# Mutating a nanobody against a Lactobacillaceae cell division protein

The target is a cell division protein from Lactobacillaceae: MEIVRQGDLIWIDAEPHAGREQGGHNPQKGNIRRPMLVISTSQYYRNTGLIIGMPITHKKYSRIDILIPLEDPKSGINGSVITYQMQNFDFQARHGKIVGKVNHHFIQQILPIAVGAFGIDL

The starting nanobody, numbered sequentially like the target, is: QVQLQESGGGLVQAGGSLRLSCAASGSIPIDIVMGWYRQAPGKQRELVAVILLRVTDYADSVKGRFTISRDNAKNTVYLQMDSLRPEDTAVYYCNADDLLDDDYNYWGQGTQVTVSS

Folding the sequences together gives this model.
């Protein structure tokens, strides 16, 4: 069993989902596989079997600052990270496959956006 | 399946204002990129403004003069066009584009805006 690490690029089953959760909008296509960037740690995966990730769209809207461009020629994943969505998935149950990894600099760019969703309302 | 219908176009004097509306036939998820594009005769269709959630962006030629907004309760996107110039004359199109579903990309039929000098 491979360990999923922070910064891994994965393909994963996006179904089932609800409402505005990331996933396919066409029910006739069945269970949709989606590329995601893993932002959770390997320790989180070892302890839980779960990952927290951000979905990746192949569409590029370079002037929308919550969509961060990503190109990974080795895996073929190109597009933008949807930084306002974080999804908590069972990696094995959703048939996850590791296909690449972003560099440390990219994680340093993304992680503050993810953490920015949390805090204490005072 | 979504149908988009633009309205609010017309003839206006330079320096004037118009407000375009784009009504959707059904509920549009908030994570859909909504946008306005325009096409003048003999030119390629160009981006005017986009909105995703509360984040907006504009073409440089309209920045500070045009404002895109969205009313989710009414399933409607607006383009407030102020300080209009003759070069803003075009057919304006509304677009709805899903980031994750390539089959979800819908266009309205367009509304004519004509700015006289």
């Amino acid at each position: 069993m491979e360990i999923v690490r922070q910064g891994d690029l994965i393909w994963i089953d996006a179904e089932p989902h609800a409402g505005r959760e990331q996933g396919g909008h066409n029910p006739q296509k069945g269970n949709i596989r989606r590329p995601m960037l893993v932002i959770s740690t390997s320790q989180y995966y070892r302890n839980t079997g779960l990952i927290i990730g951000m979905p990746i769209t192949h569409k590029k809207y370079s002037r929308i600052d919550i969509l961060i461009p990503l190109e990974d020629p080795k895996s073929g994943i190109n597009g933008s990270v949807i930084t306002y969505q974080m999804q908590n998935f069972d990696f094995q149950a959703r048939h996850g496959k590791i296909v690449g990894k972003v560099n440390h600099h990219f994680i340093q760019q993304i992680l503050p956006i993810a953490v920015g969703a949390f805090g204490i309302d005072l | 399946q979504v149908q988009l219908q633009e309205s609010g176009g017309g003839l206006v004097q330079a320096g004037g204002s118009l407000r375009l509306s784009c009504a959707a036939s059904g509920s549009i998820p908030i994570d859909i990129v909504m946008g306005w594009y325009r096409q003048a005769p003999g030119k390629q269709r160009e981006l005017v403004a986009v909105i995703l959630l509360r984040v907006t962006d504009y073409a440089d030629s309209v920045k500070g003069r045009f404002t895109i907004s969205r009313d989710n309760a009414k399933n409607t996107v607006y383009l407030q066009m102020d300080s209009l110039r003759p070069e803003d004359t075009a057919v304006y199109y509304c677009n709805a584009d899903d980031l994750l579903d390539d089959d979800y990309n819908y266009w309205g039929q367009g509304t004519q805006v004509t700015v006289s000098s």

All structures and binding outcomes here come from computation, not measurement.

1. What does p.Ile30Glu + p.Leu52Val do to the nanobody? Predicted affinity falls, and the starting design remains the parent. In the parent, CDR1's Ile30 rests against target Arg20, while CDR2's Leu52 touches a hydrophobic patch of target Ile64, Ile66, Leu67 and Tyr84. The variant has no reliable pose, but valine may be too short to span that patch.

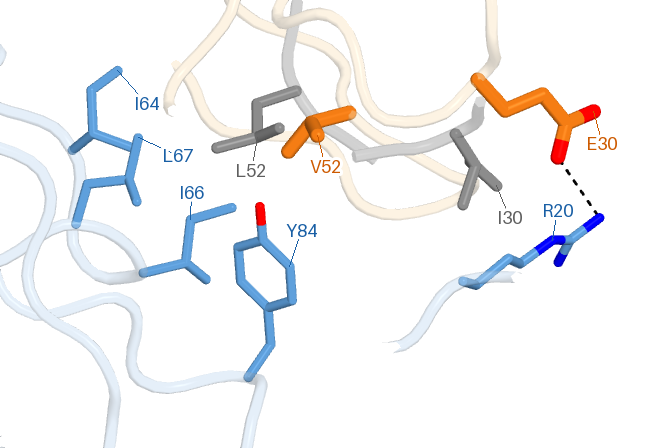
p.Leu52Val + p.Ile30Glu near target Arg20, Ile64 and Tyr84, with old side chains gray, new ones orange and target residues blue. Dashes in these pictures mark polar contacts in a single prediction; the text goes by what most predictions agree on, which may be fewer bonds.

2. How does p.Val33Met + p.Leu53Tyr fare? It is expected to be a weaker binder. The parent's Val33 and Leu53 lie against target Tyr61 and Tyr84, respectively. Both replacements are larger, so crowding is plausible, though the variant cannot be placed with confidence.

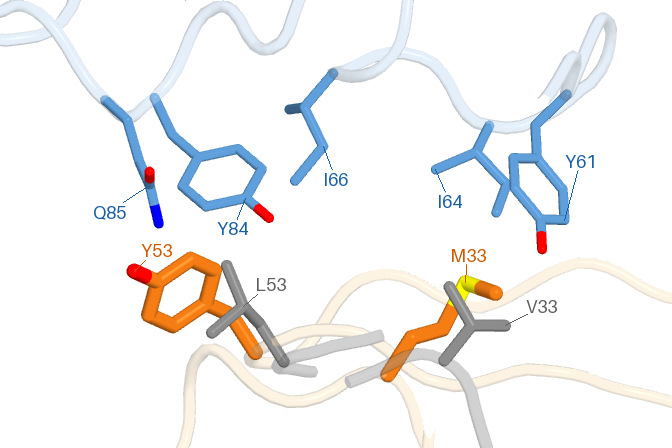
p.Leu53Tyr + p.Val33Met near target Tyr61 and Tyr84.

3. What about p.Val33Arg + p.Leu99Phe? Predicted affinity falls sharply. CDR3's Leu99 normally nestles among target Thr57, Tyr61, Leu67 and Ile82, with a backbone hydrogen bond to Thr57. No dependable pose emerges. A rigid ring may not fit there, and arginine at 33 brings bulk and charge to a nonpolar contact.

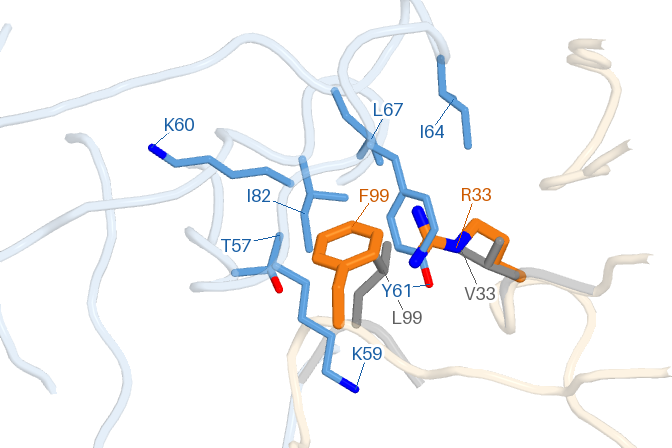
p.Leu99Phe + p.Val33Arg, overlaid on the parent's pose, near target Thr57, Tyr61 and Ile82.

4. Where does p.Val50Lys + p.Leu100Ile lead? The pair is inferior by the score. Lys50 in CDR2 keeps valine's contact with target Ile64 and adds Tyr61. In CDR3, Ile100 retains target Gln22 and reaches His25, but loses leucine's packing with Thr57 and Ile82 and its backbone hydrogen bond to Arg34. Branching nearer the backbone may suit this site poorly.

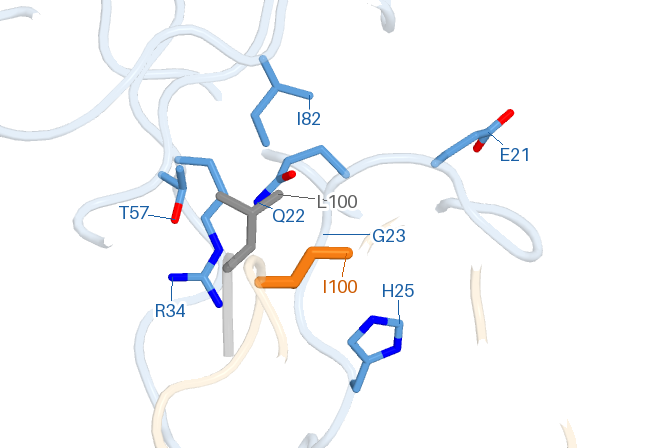
p.Leu100Ile near target Gln22, Arg34, Thr57 and Ile82.

5. What happens with p.Asp31Gln + p.Val55Ser? Predicted affinity rises, making this the new parent. Gln31 stays against target Tyr84 and trades aspartate's hydrogen bond to Gln85 for contact with Arg20. Ser55 gives up target Ile64, keeps Ile66 and hydrogen-bonds to Asp65. A hydroxyl plausibly suits this polar edge of the patch, although either mutation could be responsible.

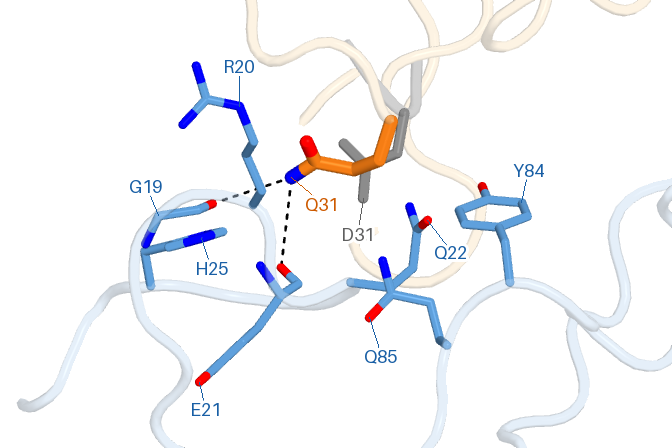
p.Asp31Gln near target Arg20, Tyr84 and Gln85.

6. What is the effect of p.Leu52Ala + p.Leu99Pro? It is predicted to weaken binding greatly, leaving no trustworthy pose. Alanine removes most of the side chain that covers the target's hydrophobic patch. Proline reshapes CDR3 and lacks an amide hydrogen, which could disrupt the backbone bond to target Thr57.

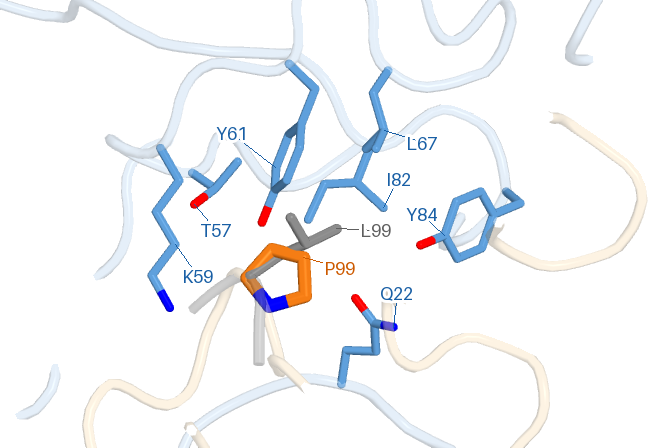
p.Leu99Pro near target Thr57, Tyr61, Leu67 and Ile82.

7. How does p.Leu52Asp + p.Asp101Glu compare? The predicted effect is strongly negative, and the pose is uncertain. The parent's Asp101 touches target Gly24, and glutamate merely lengthens it. The likelier culprit is Asp52, which would press a charge against the target's hydrophobic patch.

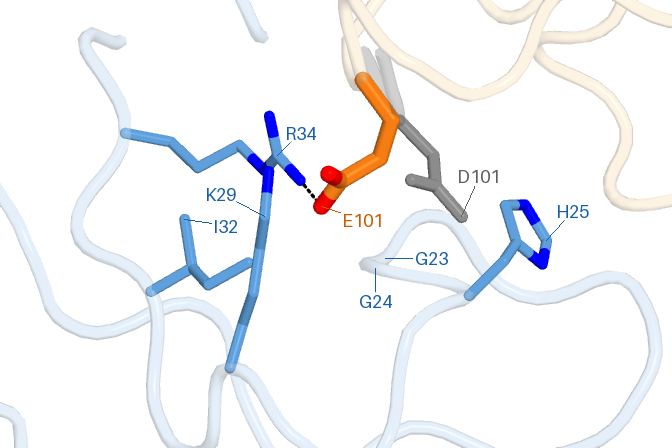
p.Asp101Glu near target Gly24, His25 and Lys29.

8. What comes of p.Asp98Tyr + p.Leu100Ala? This is expected to be a much weaker binder, with no settled pose. In the parent, Asp98 makes a backbone hydrogen bond to target Lys59, and Leu100 packs widely, including against target Arg34, Pro55, Thr57 and Ile82. Alanine probably leaves that space unfilled; tyrosine's share is unknown.

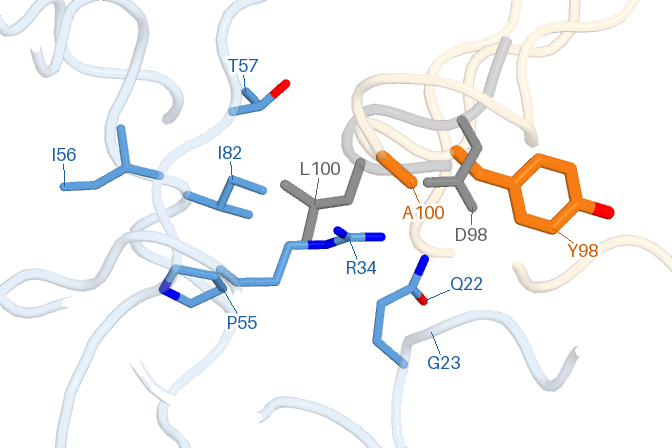
p.Leu100Ala + p.Asp98Tyr near target Arg34, Pro55, Thr57 and Ile82.

9. And p.Ile32Val + p.Asp98His? The pair is superior by the score and becomes the parent. Position 32 has no lasting target contact either way, and His98 preserves the backbone bond to target Lys59. Nearby, the binder's Ile30 gains packing and a backbone hydrogen bond with target Tyr84, while other contacts lapse. The mutated residues' own contacts do not explain the gain.

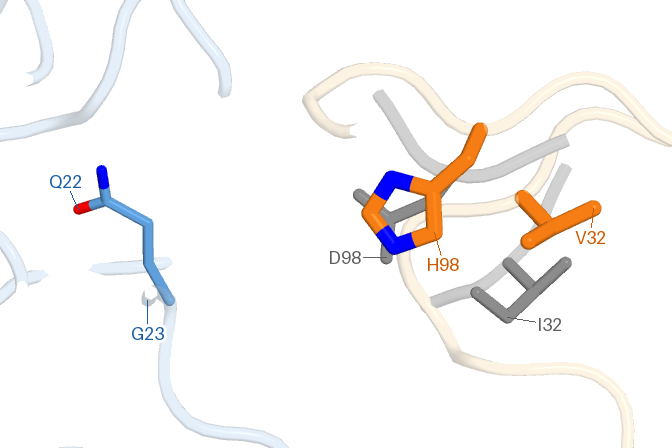
p.Asp98His + p.Ile32Val with target Gln22 and Gly23.

10. What does p.Leu53Phe + p.Leu99Phe bring? Predicted affinity falls steeply. Rings replace Leu53, now against target Ile66 and Tyr84, and Leu99, in its pocket beside target Tyr61. As in round 3, a variant carrying Phe99 finds no convincing pose, suggesting that hydrophobicity is not enough without the right shape.

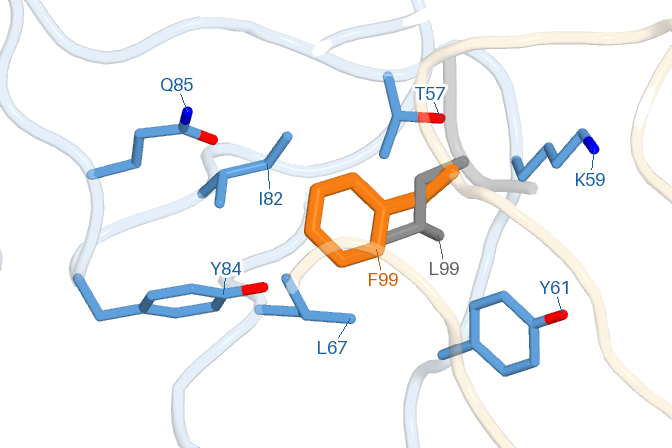
p.Leu99Phe near target Tyr61, Leu67 and Ile82.

11. How about p.Ser55Ala + p.Leu100Val? It is predicted to weaken binding. Ala55 still touches target Ile66 but has no hydroxyl to offer Asp65. Val100 only leans on target Arg34, losing the backbone bond there and the packing with Gln22, Thr57 and Ile82. Both losses could matter.

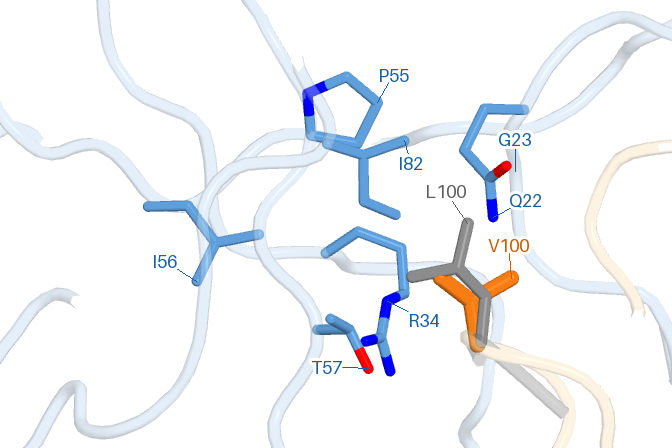
p.Leu100Val near target Arg34, Thr57 and Ile82.

12. What follows from p.Leu53Ile + p.His98Ile? The pair is far inferior by the score. Ile53 keeps leucine's contacts with target Ile66 and Tyr84, whereas Ile98 loses the backbone bond to target Lys59 and just grazes Gln22. The binder's Ile30 also loses its hold on target Arg20 and Tyr84, with binder Gln31 taking over at Tyr84. A shift in the loops may be the cost.

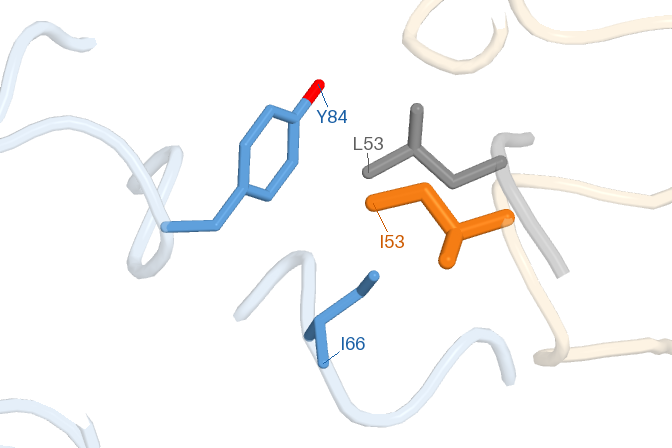
p.Leu53Ile beside target Ile66 and Tyr84.

13. How does p.Gln31Asn + p.Asp101Ile turn out? It is expected to be a stronger binder and takes over as parent. In the previous parent, Gln31 hydrogen-bonds to target Gln85 and the backbone of Arg20. The shorter Asn31 bonds to target Tyr84 and Gln85 and packs against Tyr84, which may be a neater fit. Ile101 gives up aspartate's contact with target His25 and finds no steady partner, so its contribution is unclear.

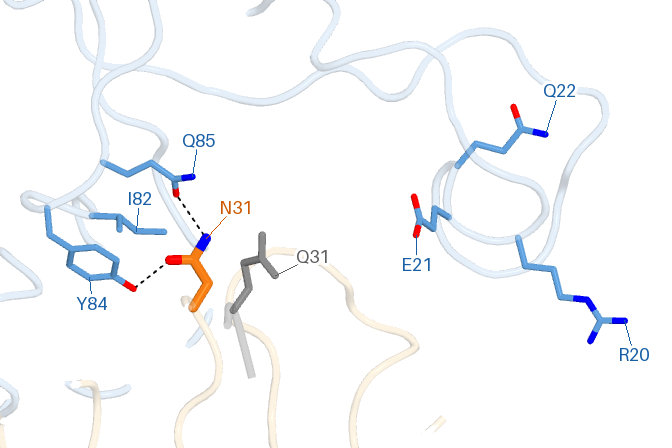
p.Gln31Asn near target Arg20, Tyr84 and Gln85.

14. What does p.Leu52Met + p.Ser55Asn do? The predicted effect is large and negative. Met52 keeps target Ile66, Leu67 and Tyr84 but loses Ile64. Asn55, though polar, misses serine's hydrogen bond to target Asp65, and the binder's Leu53 slips off target Ile66. CDR2 seems to need a precise fit.

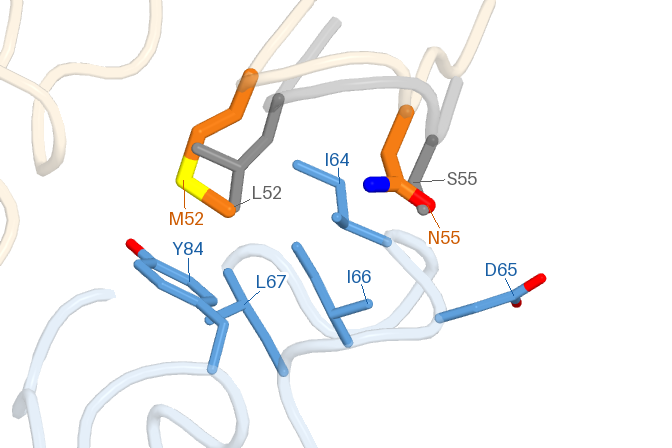
p.Leu52Met + p.Ser55Asn near target Ile64, Asp65 and Ile66.

15. Where does p.Leu52Ile + p.Asp97Ile land? Predicted affinity falls a long way. Ile52 holds target Ile64 and Tyr84 but lets go of Ile66 and Leu67. In CDR3, Asp97 forms a salt bridge with target Lys59 and a hydrogen bond to Tyr61; isoleucine can make neither and simply rests against Lys59.

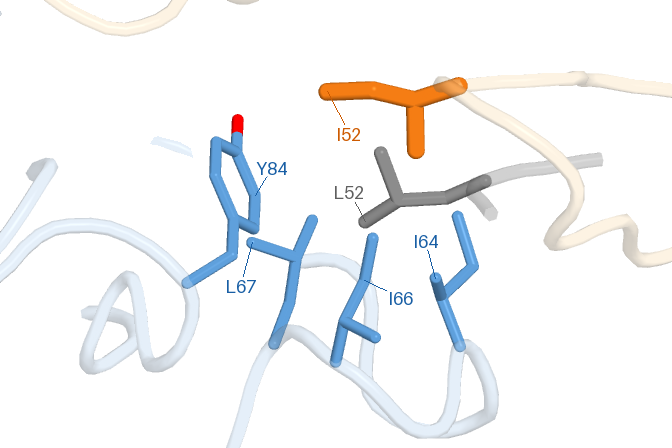
p.Leu52Ile near target Ile64, Ile66, Leu67 and Tyr84.

16. What is the result of p.Asp97Lys + p.Asp102Phe? It is predicted to weaken binding severely, and no credible pose is found. Lys97 would face target Lys59 with a like charge in place of the salt bridge. Phe102 cannot make aspartate's side-chain hydrogen bonds, so the link to target His58 probably suffers too.

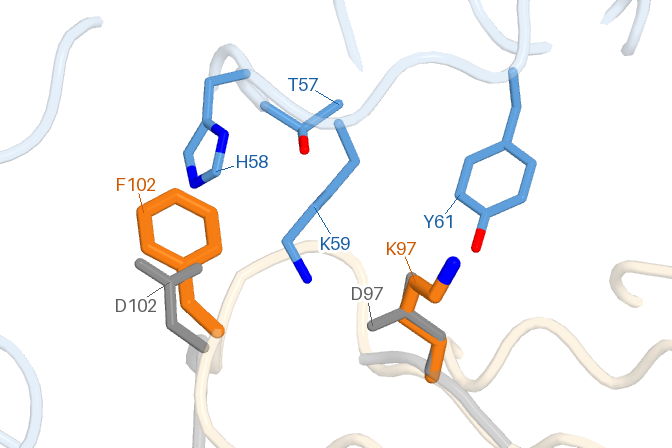
p.Asp102Phe + p.Asp97Lys, overlaid on the parent's pose, near target His58, Lys59 and Tyr61.

The best design comes from round 13 and carries p.Asp31Asn + p.Ile32Val + p.Val55Ser + p.Asp98His + p.Asp101Ile. It is expected to be a much stronger binder than the start, and its modelled interface is confident.

Its sequence is: QVQLQESGGGLVQAGGSLRLSCAASGSIPINVVMGWYRQAPGKQRELVAVILLRSTDYADSVKGRFTISRDNAKNTVYLQMDSLRPEDTAVYYCNADHLLIDDYNYWGQGTQVTVSS

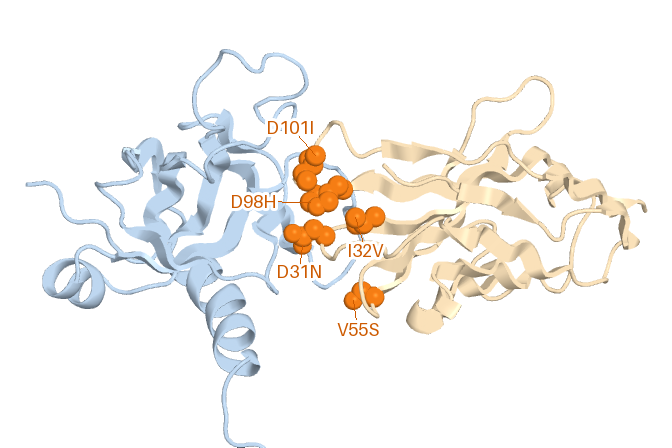
The final complex, with the target pale blue, the binder pale orange and side chains that differ from the start as orange spheres.

What does this target want? The predictions favor leucines at binder positions 52, 53, 99 and 100. Leu52 covers target Ile64, Ile66, Leu67 and Tyr84, with Leu53 alongside. Leu99 and Leu100 share target Thr57 and Ile82, and make backbone bonds to Thr57 and Arg34, respectively. Every variant replacing one of these leucines loses ground, although mutations always come in pairs, so individual effects are inferred.

Around that core, the predictions favor well-placed polar groups on the binder: Asn31 for target Tyr84 and Gln85, Ser55 for target Asp65, Asp97 for target Lys59 and Tyr61, and Asp102 for target His58. Binder His98 keeps the backbone bond to target Lys59, and binder Asp57 and Asp60, never varied, form salt bridges with target Arg63. The changes to avoid are shrinking or reshaping the leucines, putting rings at 53 or 99, enlarging the valines at 33 and 50, placing charge on the hydrophobic patch and removing the acid at 97.